A binder at this site has to cover exposed aliphatic and aromatic side chains that lie among polar and charged groups, on a surface built from helices, loops and strands. Burying the first kind is generally favorable, while taking water from the second has a price. The target is a ribosomal-protein-alanine N-acetyltransferase from Bacillales, and the binder is a 67-residue minibinder. Every structure and effect described here is computed rather than measured.

Target sequence: MFEHVVTLRTVEEVDETILLHLFFNSSSDLQNMPIPDDAKSVLVRQQFLAEQYFLKTHFPDADVCVIFLNEQPIGRLNVHRGQEAYRILAIALLPEFRSMGIGRSLLEDILQEAAKCRKKVCLQVAWHNGLARALYERLGFEMVEDKGVYCEMQWTP

Starting binder: SEEAKERKRKAEEFVEAIRKATSDLAKFILAKMKEKGMDSEENKQKTLRTLRNFMQDQIDNVRPFSQ

Modelled complex:
Amino acid sequence: MFEHVVTLRTVEEVDETILLHLFFNSSSDLQNMPIPDDAKSVLVRQQFLAEQYFLKTHFPDADVCVIFLNEQPIGRLNVHRGQEAYRILAIALLPEFRSMGIGRSLLEDILQEAAKCRKKVCLQVAWHNGLARALYERLGFEMVEDKGVYCEMQWTP
Amino acid sequence: SEEAKERKRKAEEFVEAIRKATSDLAKFILAKMKEKGMDSEENKQKTLRTLRNFMQDQIDNVRPFSQ
């Protein structure tokens, strides 16, 4: 008998490699750039560091986590549990662990927690990411603002 | 308020840092592309467009929080 236990752990310095990999796999633009591999590695790292700076500056109290399936790191989940609302800042899984219901289950847990606190949950999603938008809509998120490249969506308990 | 003005000033400083870093990255990447013979006009235009889009995404993430 086997069970798949999904857990979260706060990011640590040892996680940098998996986080860079997740960041790269989350961007088709990075993957498809017609530049040499060494230049691509520099760019990926710079984009990841810019994200870290953004989090440290604007969401210093956000929960920045690695997602594990059993003992294997498989993704990342960044959530700001703010006074006015929760914000999902990032949720990503390695390709081989997508479509297993893990992302949905983690999102449902966050929505349930926020509902107990009577708080909205906010996120942004790329407008062309139809699969993610469909999932969020099925969970009860609604679009509240179209910012062109991405949409602001909100869930109300 | 003075706190709101300070947040806006810091956001504007961050935007300028992003623009500078993006410009420096573009120069580095274009030089690497030339070194490897990947610097066709089509490849350069796609690369610069993608870098511009990354810069704009970073700027857009900063400005909503300056208010």

The binder presents two helices joined by a loop. Ile29 and Met33 of its first helix, Met38 of the loop, and Thr47, Thr50 and Leu51 of the second helix gather around the target's Met33, Ile35 and Leu43. Farther along, binder Phe14 and Phe65 meet the target's aromatic Tyr53, Phe54 and Phe59. Each design is made from the best one so far, which I call the parent, and is compared with it.

The L25T variant shows essentially unchanged predicted binding. In the first helix, Leu25 rests against target Gln46, and threonine hydrogen-bonds to that residue instead, while binder Phe54 loses touch with target Leu43. It looks like an even trade of packing for a polar contact, and the parent stays.

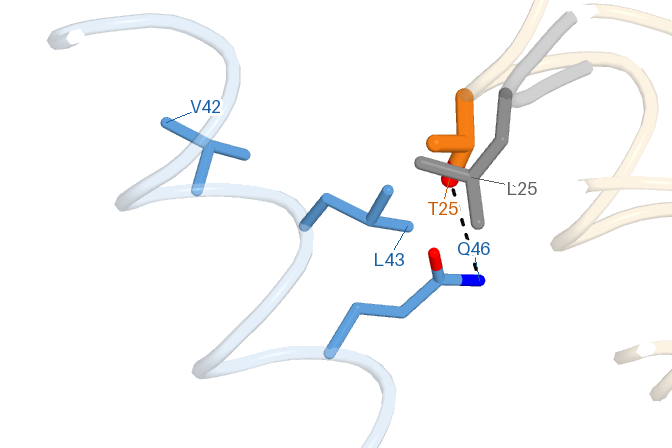
The L25T edit beside target Val42, Leu43 and Gln46, with the old side chain in gray, the new one in orange and target residues in blue. Dashes in these pictures mark polar contacts in a single prediction; some don't hold up in repeat predictions, and the text doesn't count them.

For I29N with F54Y, predicted affinity falls sharply. In the parent, Ile29 lies against target Ile35 and Leu43, and binder Phe54, in the second helix, against target Asp29, Leu30, Leu43 and Gln47. The variant cannot be placed reliably, so there are no new contacts to read. An amide in a greasy patch is a plausible culprit, but the two edits cannot be separated. Neither is kept.

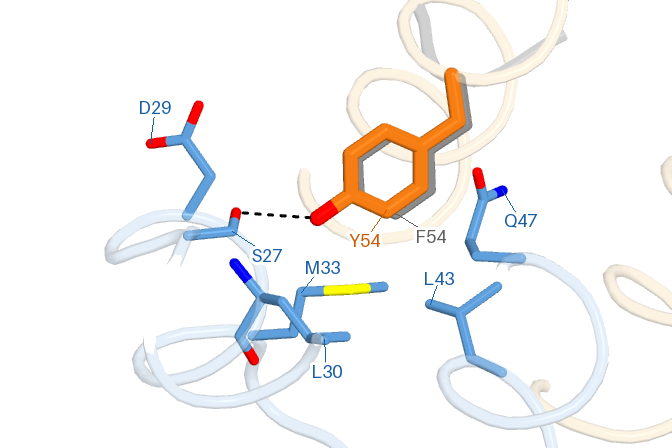
The F54Y edit among target Ser27, Asp29, Leu30, Leu43 and Gln47.

The computed outcome of V62L is no real change in binding. Late in the second helix, valine only grazes target Phe54 and His58, and leucine only brushes target Gln124. Neither seems to bury enough surface to matter, so valine stays.

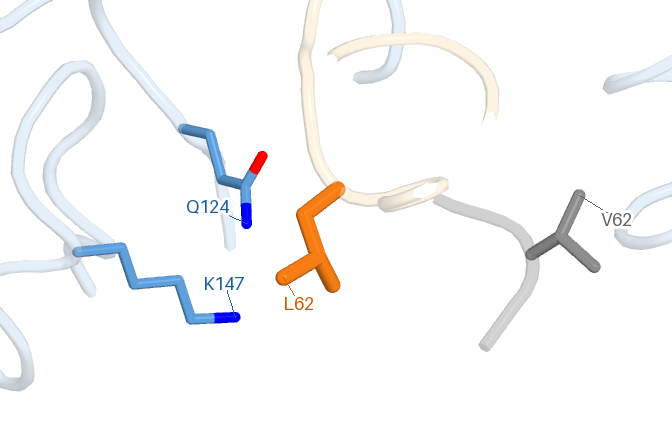
The V62L edit near target Gln124 and Lys147, with the old binder laid onto the new pose.

With F54R, binding is expected to increase over the parent. The phenyl ring lies against target Asp29 with little to offer a carboxylate. Arginine forms a salt bridge with Asp29 and a hydrogen bond to target Ser27, and although it gives up Leu43, it still leans on Leu30 and Gln47. A long aliphatic stem with a charged tip apparently suits this half-polar spot. This design becomes the parent.

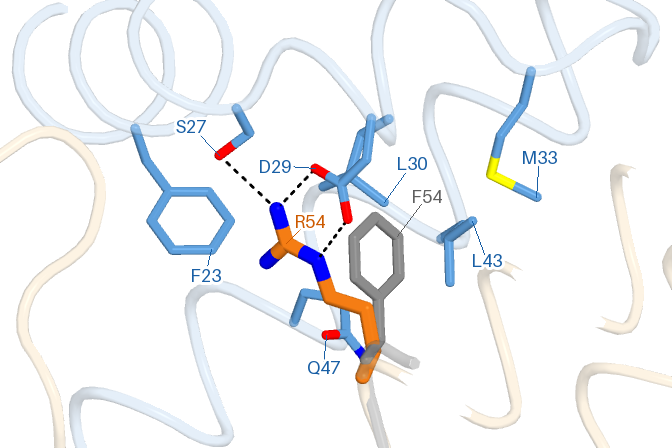
The F54R edit with target Ser27, Asp29, Leu30 and Gln47 around it.

With M38Y in place, modelled binding is about the same as the parent's. From the binder's loop, methionine covers target Ile35 and Pro36. Tyrosine reaches Pro34 too, and binder Leu25 picks up target Leu43. Aromatic rings often sit well on proline, but the extra contact brings no clear benefit here, and the edit is dropped.

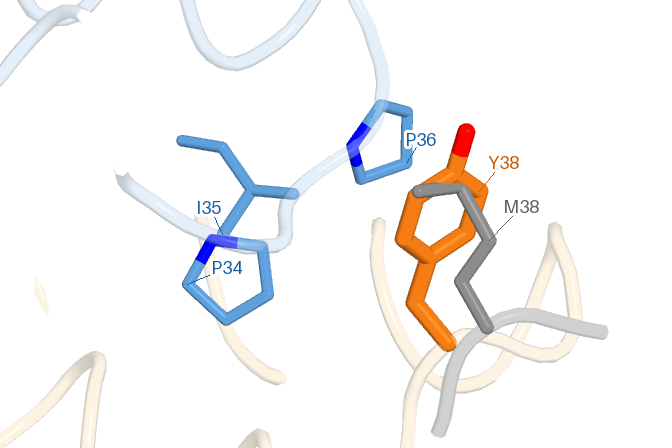
The M38Y edit next to target Pro34, Ile35 and Pro36.

Applied to the parent, F28M is predicted to be neutral for binding. Phe28, in the first helix, spans target Ala39 and Val42, whereas methionine holds only Val42. The ring's contact with Ala39 seems to be worth little, and the parent is unchanged.

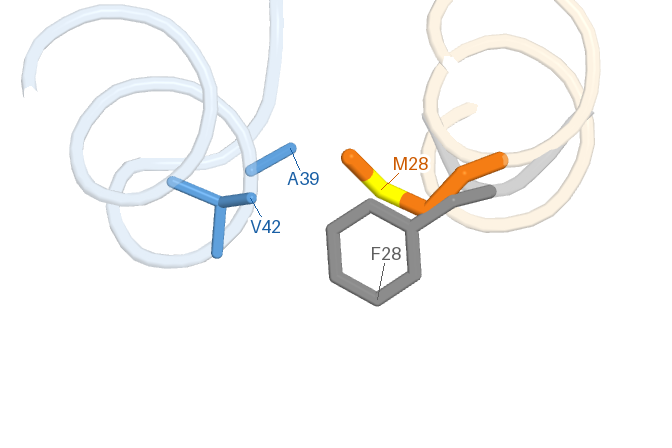
The F28M edit opposite target Ala39 and Val42.

The T50N variant shows greatly reduced predicted binding. In the parent's second helix, Thr50 fits against target Asp29 and Met33, and asparagine keeps only Met33. Binder Arg54 gains a hydrogen bond to target Gln47, but the first helix suffers: Phe28 and Lys32 lose target Ala39, and Ile29 loses target Leu43. I infer that compact, branched threonine lets both helices seat properly in a way that the longer, more polar amide does not. Threonine stays.

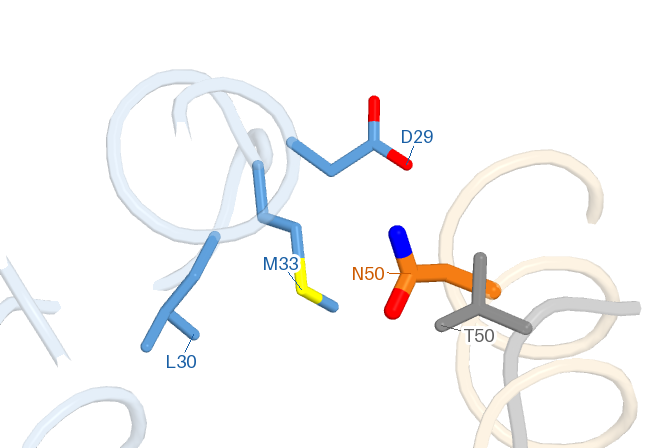
The T50N edit beside target Asp29, Leu30 and Met33.

For D57V, predicted affinity improves. Asp57, in the second helix, hardly reaches target Tyr150, whereas valine settles against this strand residue. Its neighbors engage too: binder Asn53 meets target Val149, and binder Asp60 both touches and hydrogen-bonds to Tyr150. Replacing a carboxylate, which is costly to strip of water, probably lets this stretch of helix lie against the strand. The edit joins F54R in the new parent.

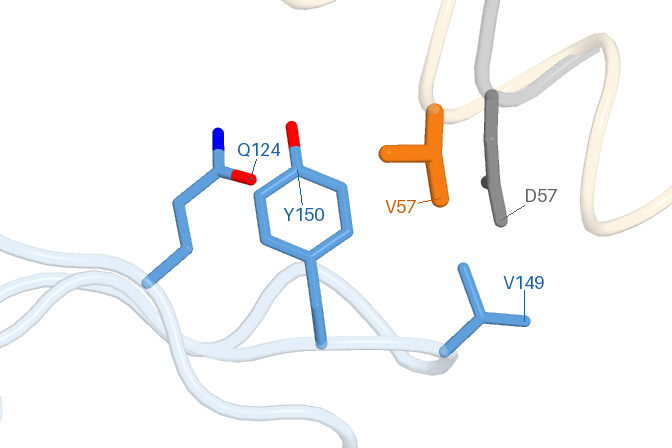
The D57V edit facing target Gln124, Val149 and Tyr150.

The outcome of A11L with I29R is a large predicted loss of binding. Both positions are in the first helix, where Ala11 just skims target His58 and Ile29 sits on target Ile35 and Leu43. No dependable bound arrangement emerges for the variant. I suspect the cost of pushing a charge against aliphatic side chains, which would fit the earlier loss involving I29N, but the leucine could contribute. Both edits are discarded.

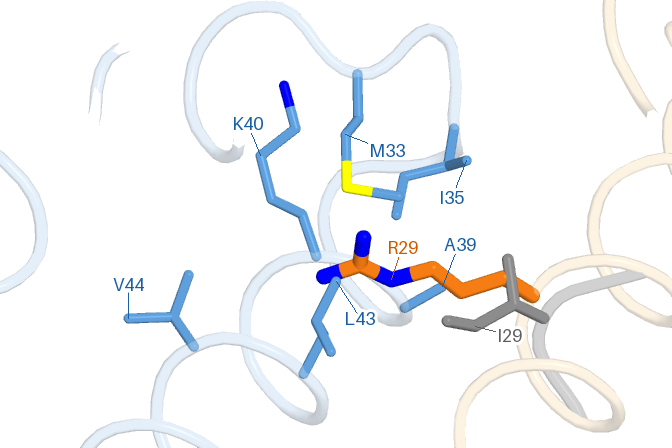
The I29R edit near target Ile35, Ala39 and Leu43, with the variant laid onto the earlier design's pose.

With F14E and P64K together, binding is expected to rise above the parent's. In the first helix, Phe14 contacts target Tyr53 and Phe54; glutamate keeps Tyr53 and exchanges Phe54 for His58, to which it hydrogen-bonds. Near the end of the second helix, Pro64 has no lasting contact, while lysine forms a salt bridge with target Glu152, albeit close to the like charge of target Arg87. Binder Phe65 shifts from target His58 onto Phe54 and Arg87, and binder Lys10 and Val62 let go of target Thr57 and His58, respectively. The new polar pairs may help, as may removing a proline from a helix, but neither edit can be credited alone. Both are carried forward.

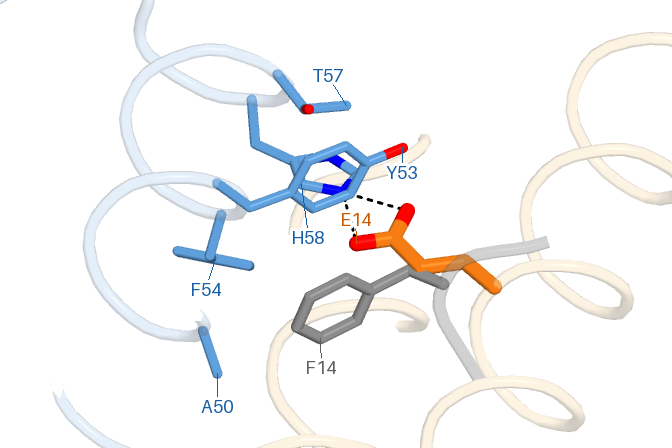
The F14E edit among target Tyr53, Phe54, Thr57 and His58.

With K36A and V57H in place, computed binding is level with the parent's. At the end of the first helix, alanine still touches target Pro36, as lysine does. Histidine preserves valine's contact with target Tyr150 and adds a hydrogen bond to Gln124, while binder Arg54 gains one to target Gln47. Unless the edits offset each other, position 57 seems to accept more than one largely uncharged side chain against the tyrosine. Neither edit is adopted.

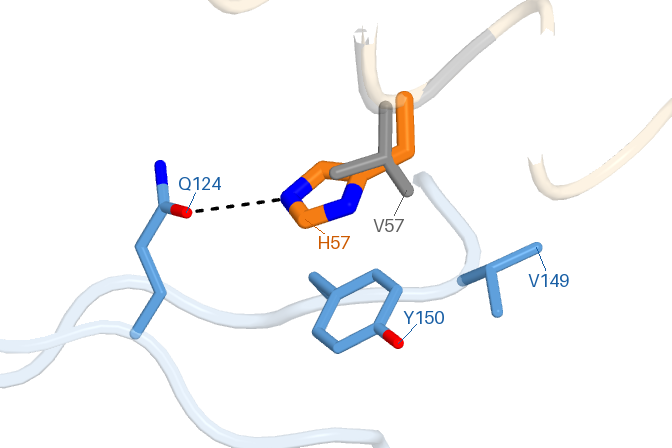
The V57H edit alongside target Gln124, Val149 and Tyr150.

Applied to the parent, E14M is neutral for predicted binding. Methionine gives up glutamate's contact with target Tyr53 and its hydrogen bond to His58, lying against Thr57 and His58 instead. Binder Phe65 now touches that histidine, and binder Ser66 hydrogen-bonds to it. The glutamate's hydrogen bond therefore looks replaceable, though Glu14 remains.

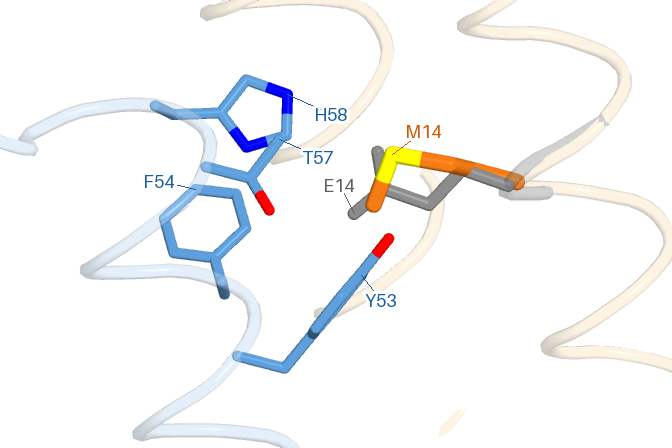
The E14M edit near target Tyr53, Phe54, Thr57 and His58.

The N43W variant shows no real shift in modelled binding. Early in the second helix, asparagine and tryptophan both touch only target Pro34. The much larger indole finds no further partner, presumably because this is the rim of the site, and it is not kept.

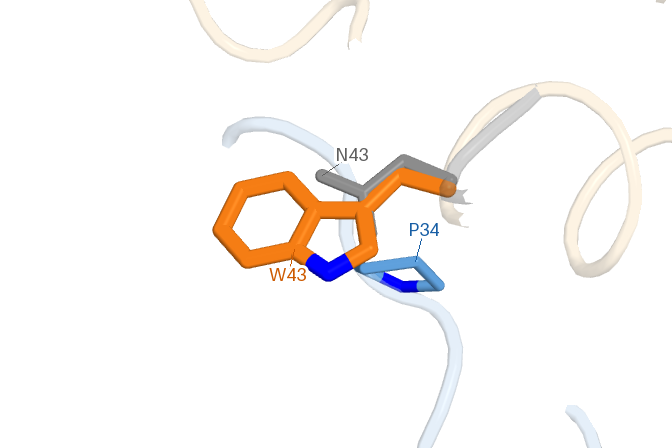
The N43W edit beside target Pro34.

For N53K, predicted affinity is maintained. Like asparagine at this second-helix position, lysine lies on target Val149. It also extends to target Trp127, and binder Val57 picks up Val149. The added contacts bring no evident gain, perhaps because ordering a flexible chain has its own cost. Asparagine stays.

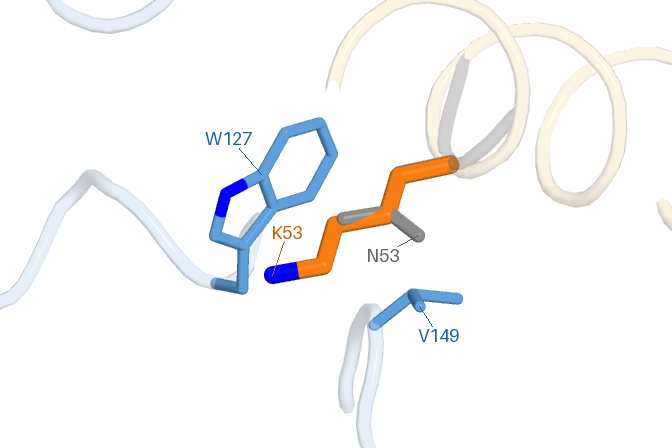
The N53K edit with target Trp127 and Val149.

The computed outcome of I29Y with R54L is a loss of binding. Tyrosine retains isoleucine's contacts with target Ile35 and Leu43, adds Ala39, and hydrogen-bonds to the backbone of Ala39 and Leu43. Yet binder Phe28 comes off target Ala39 and Val42, and binder Lys32 loses its salt bridge to target Asp38, as though the ring were wedging the first helix away. Leu54 touches only target Gln47, forfeiting arginine's links to Ser27, Asp29 and Leu30. A new contact between binder Lys46 and target Asn32 does not make up the difference. Either edit could be responsible, and both are dropped.

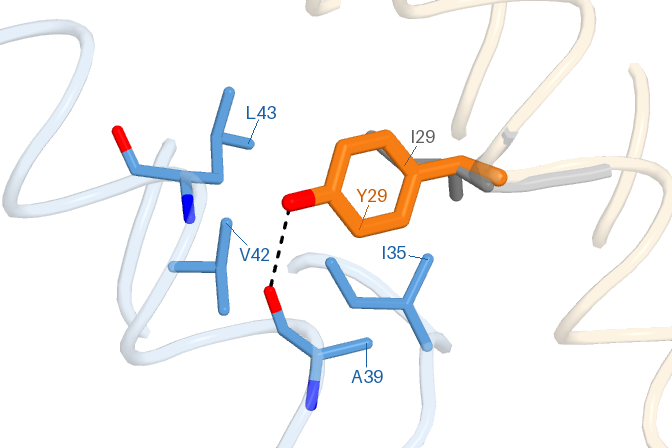
The I29Y edit among target Ile35, Ala39, Val42 and Leu43.

With K46N, binding is expected to stay level with the parent. Lysine and asparagine at this second-helix position both rest on target Pro34, which suggests that neither the length nor the charge is doing much. The parent stands.

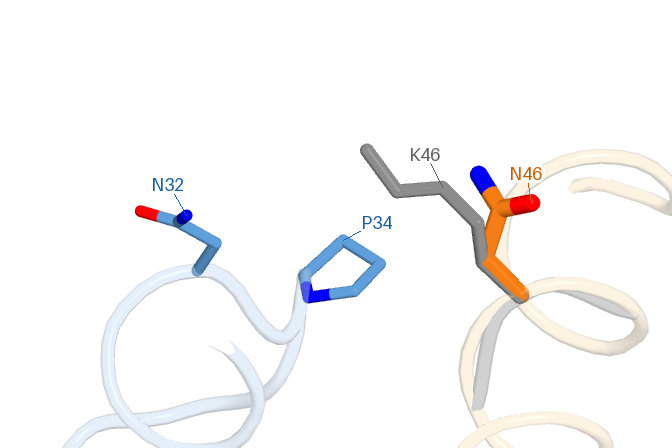
The K46N edit near target Asn32 and Pro34.

With F28L in place, predicted binding is about the same as the parent's. Where phenylalanine covers target Ala39 and Val42, leucine scarcely reaches Val42, and binder Lys32 adds packing against target Asp38. As with methionine here, the ring appears dispensable, but the edit offers no advantage and is left out.

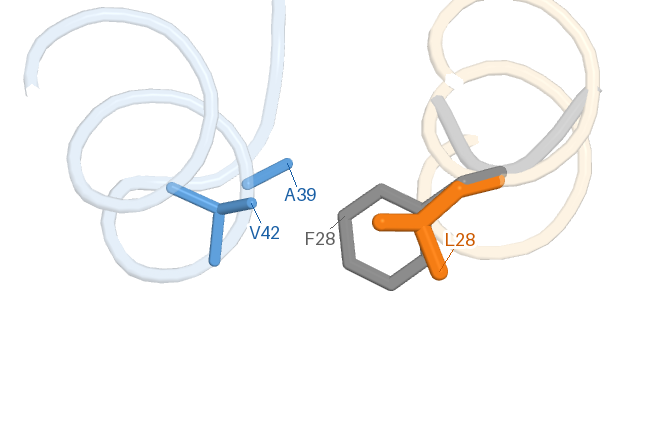
The F28L edit facing target Ala39 and Val42.

The best design overall carries F14E, F54R, D57V and P64K. It is predicted to bind far better than the start, and its interface is modelled with confidence.

Final binder: SEEAKERKRKAEEEVEAIRKATSDLAKFILAKMKEKGMDSEENKQKTLRTLRNRMQVQIDNVRKFSQ

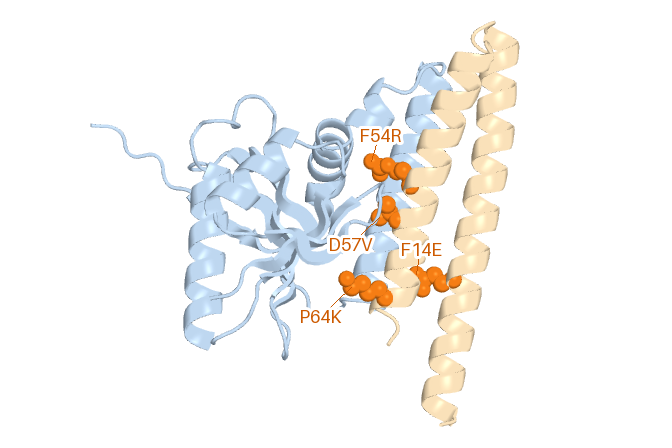
The whole final complex, with the target in pale blue, the binder in pale orange and the side chains that differ from the start as orange spheres.

The predictions favor a closely fitted hydrophobic center with matched polar groups beside it. Binder Ile29, Met33, Thr47, Thr50 and Leu51 cover the target's Met33, Ile35 and Leu43. Position 50 favors compact threonine, since an amide there is enough to cause a large predicted loss. Position 29 is best left aliphatic and of moderate size: every design with a polar, charged or aromatic residue there fares worse, although each also carries a second edit.

Along the second helix, the predictions favor a long cationic side chain at 54, reaching target Asp29 and Ser27, and an uncharged residue such as valine at 57, against target Tyr150, where aspartate is best avoided. Lys64 near target Glu152 is favored in combination with either glutamate or methionine at 14, against target His58. Binder positions 25, 28, 38, 43, 46, 53 and 62 tolerate the substitutions tried, and extra bulk or an extra contact at those positions does not by itself improve predicted binding.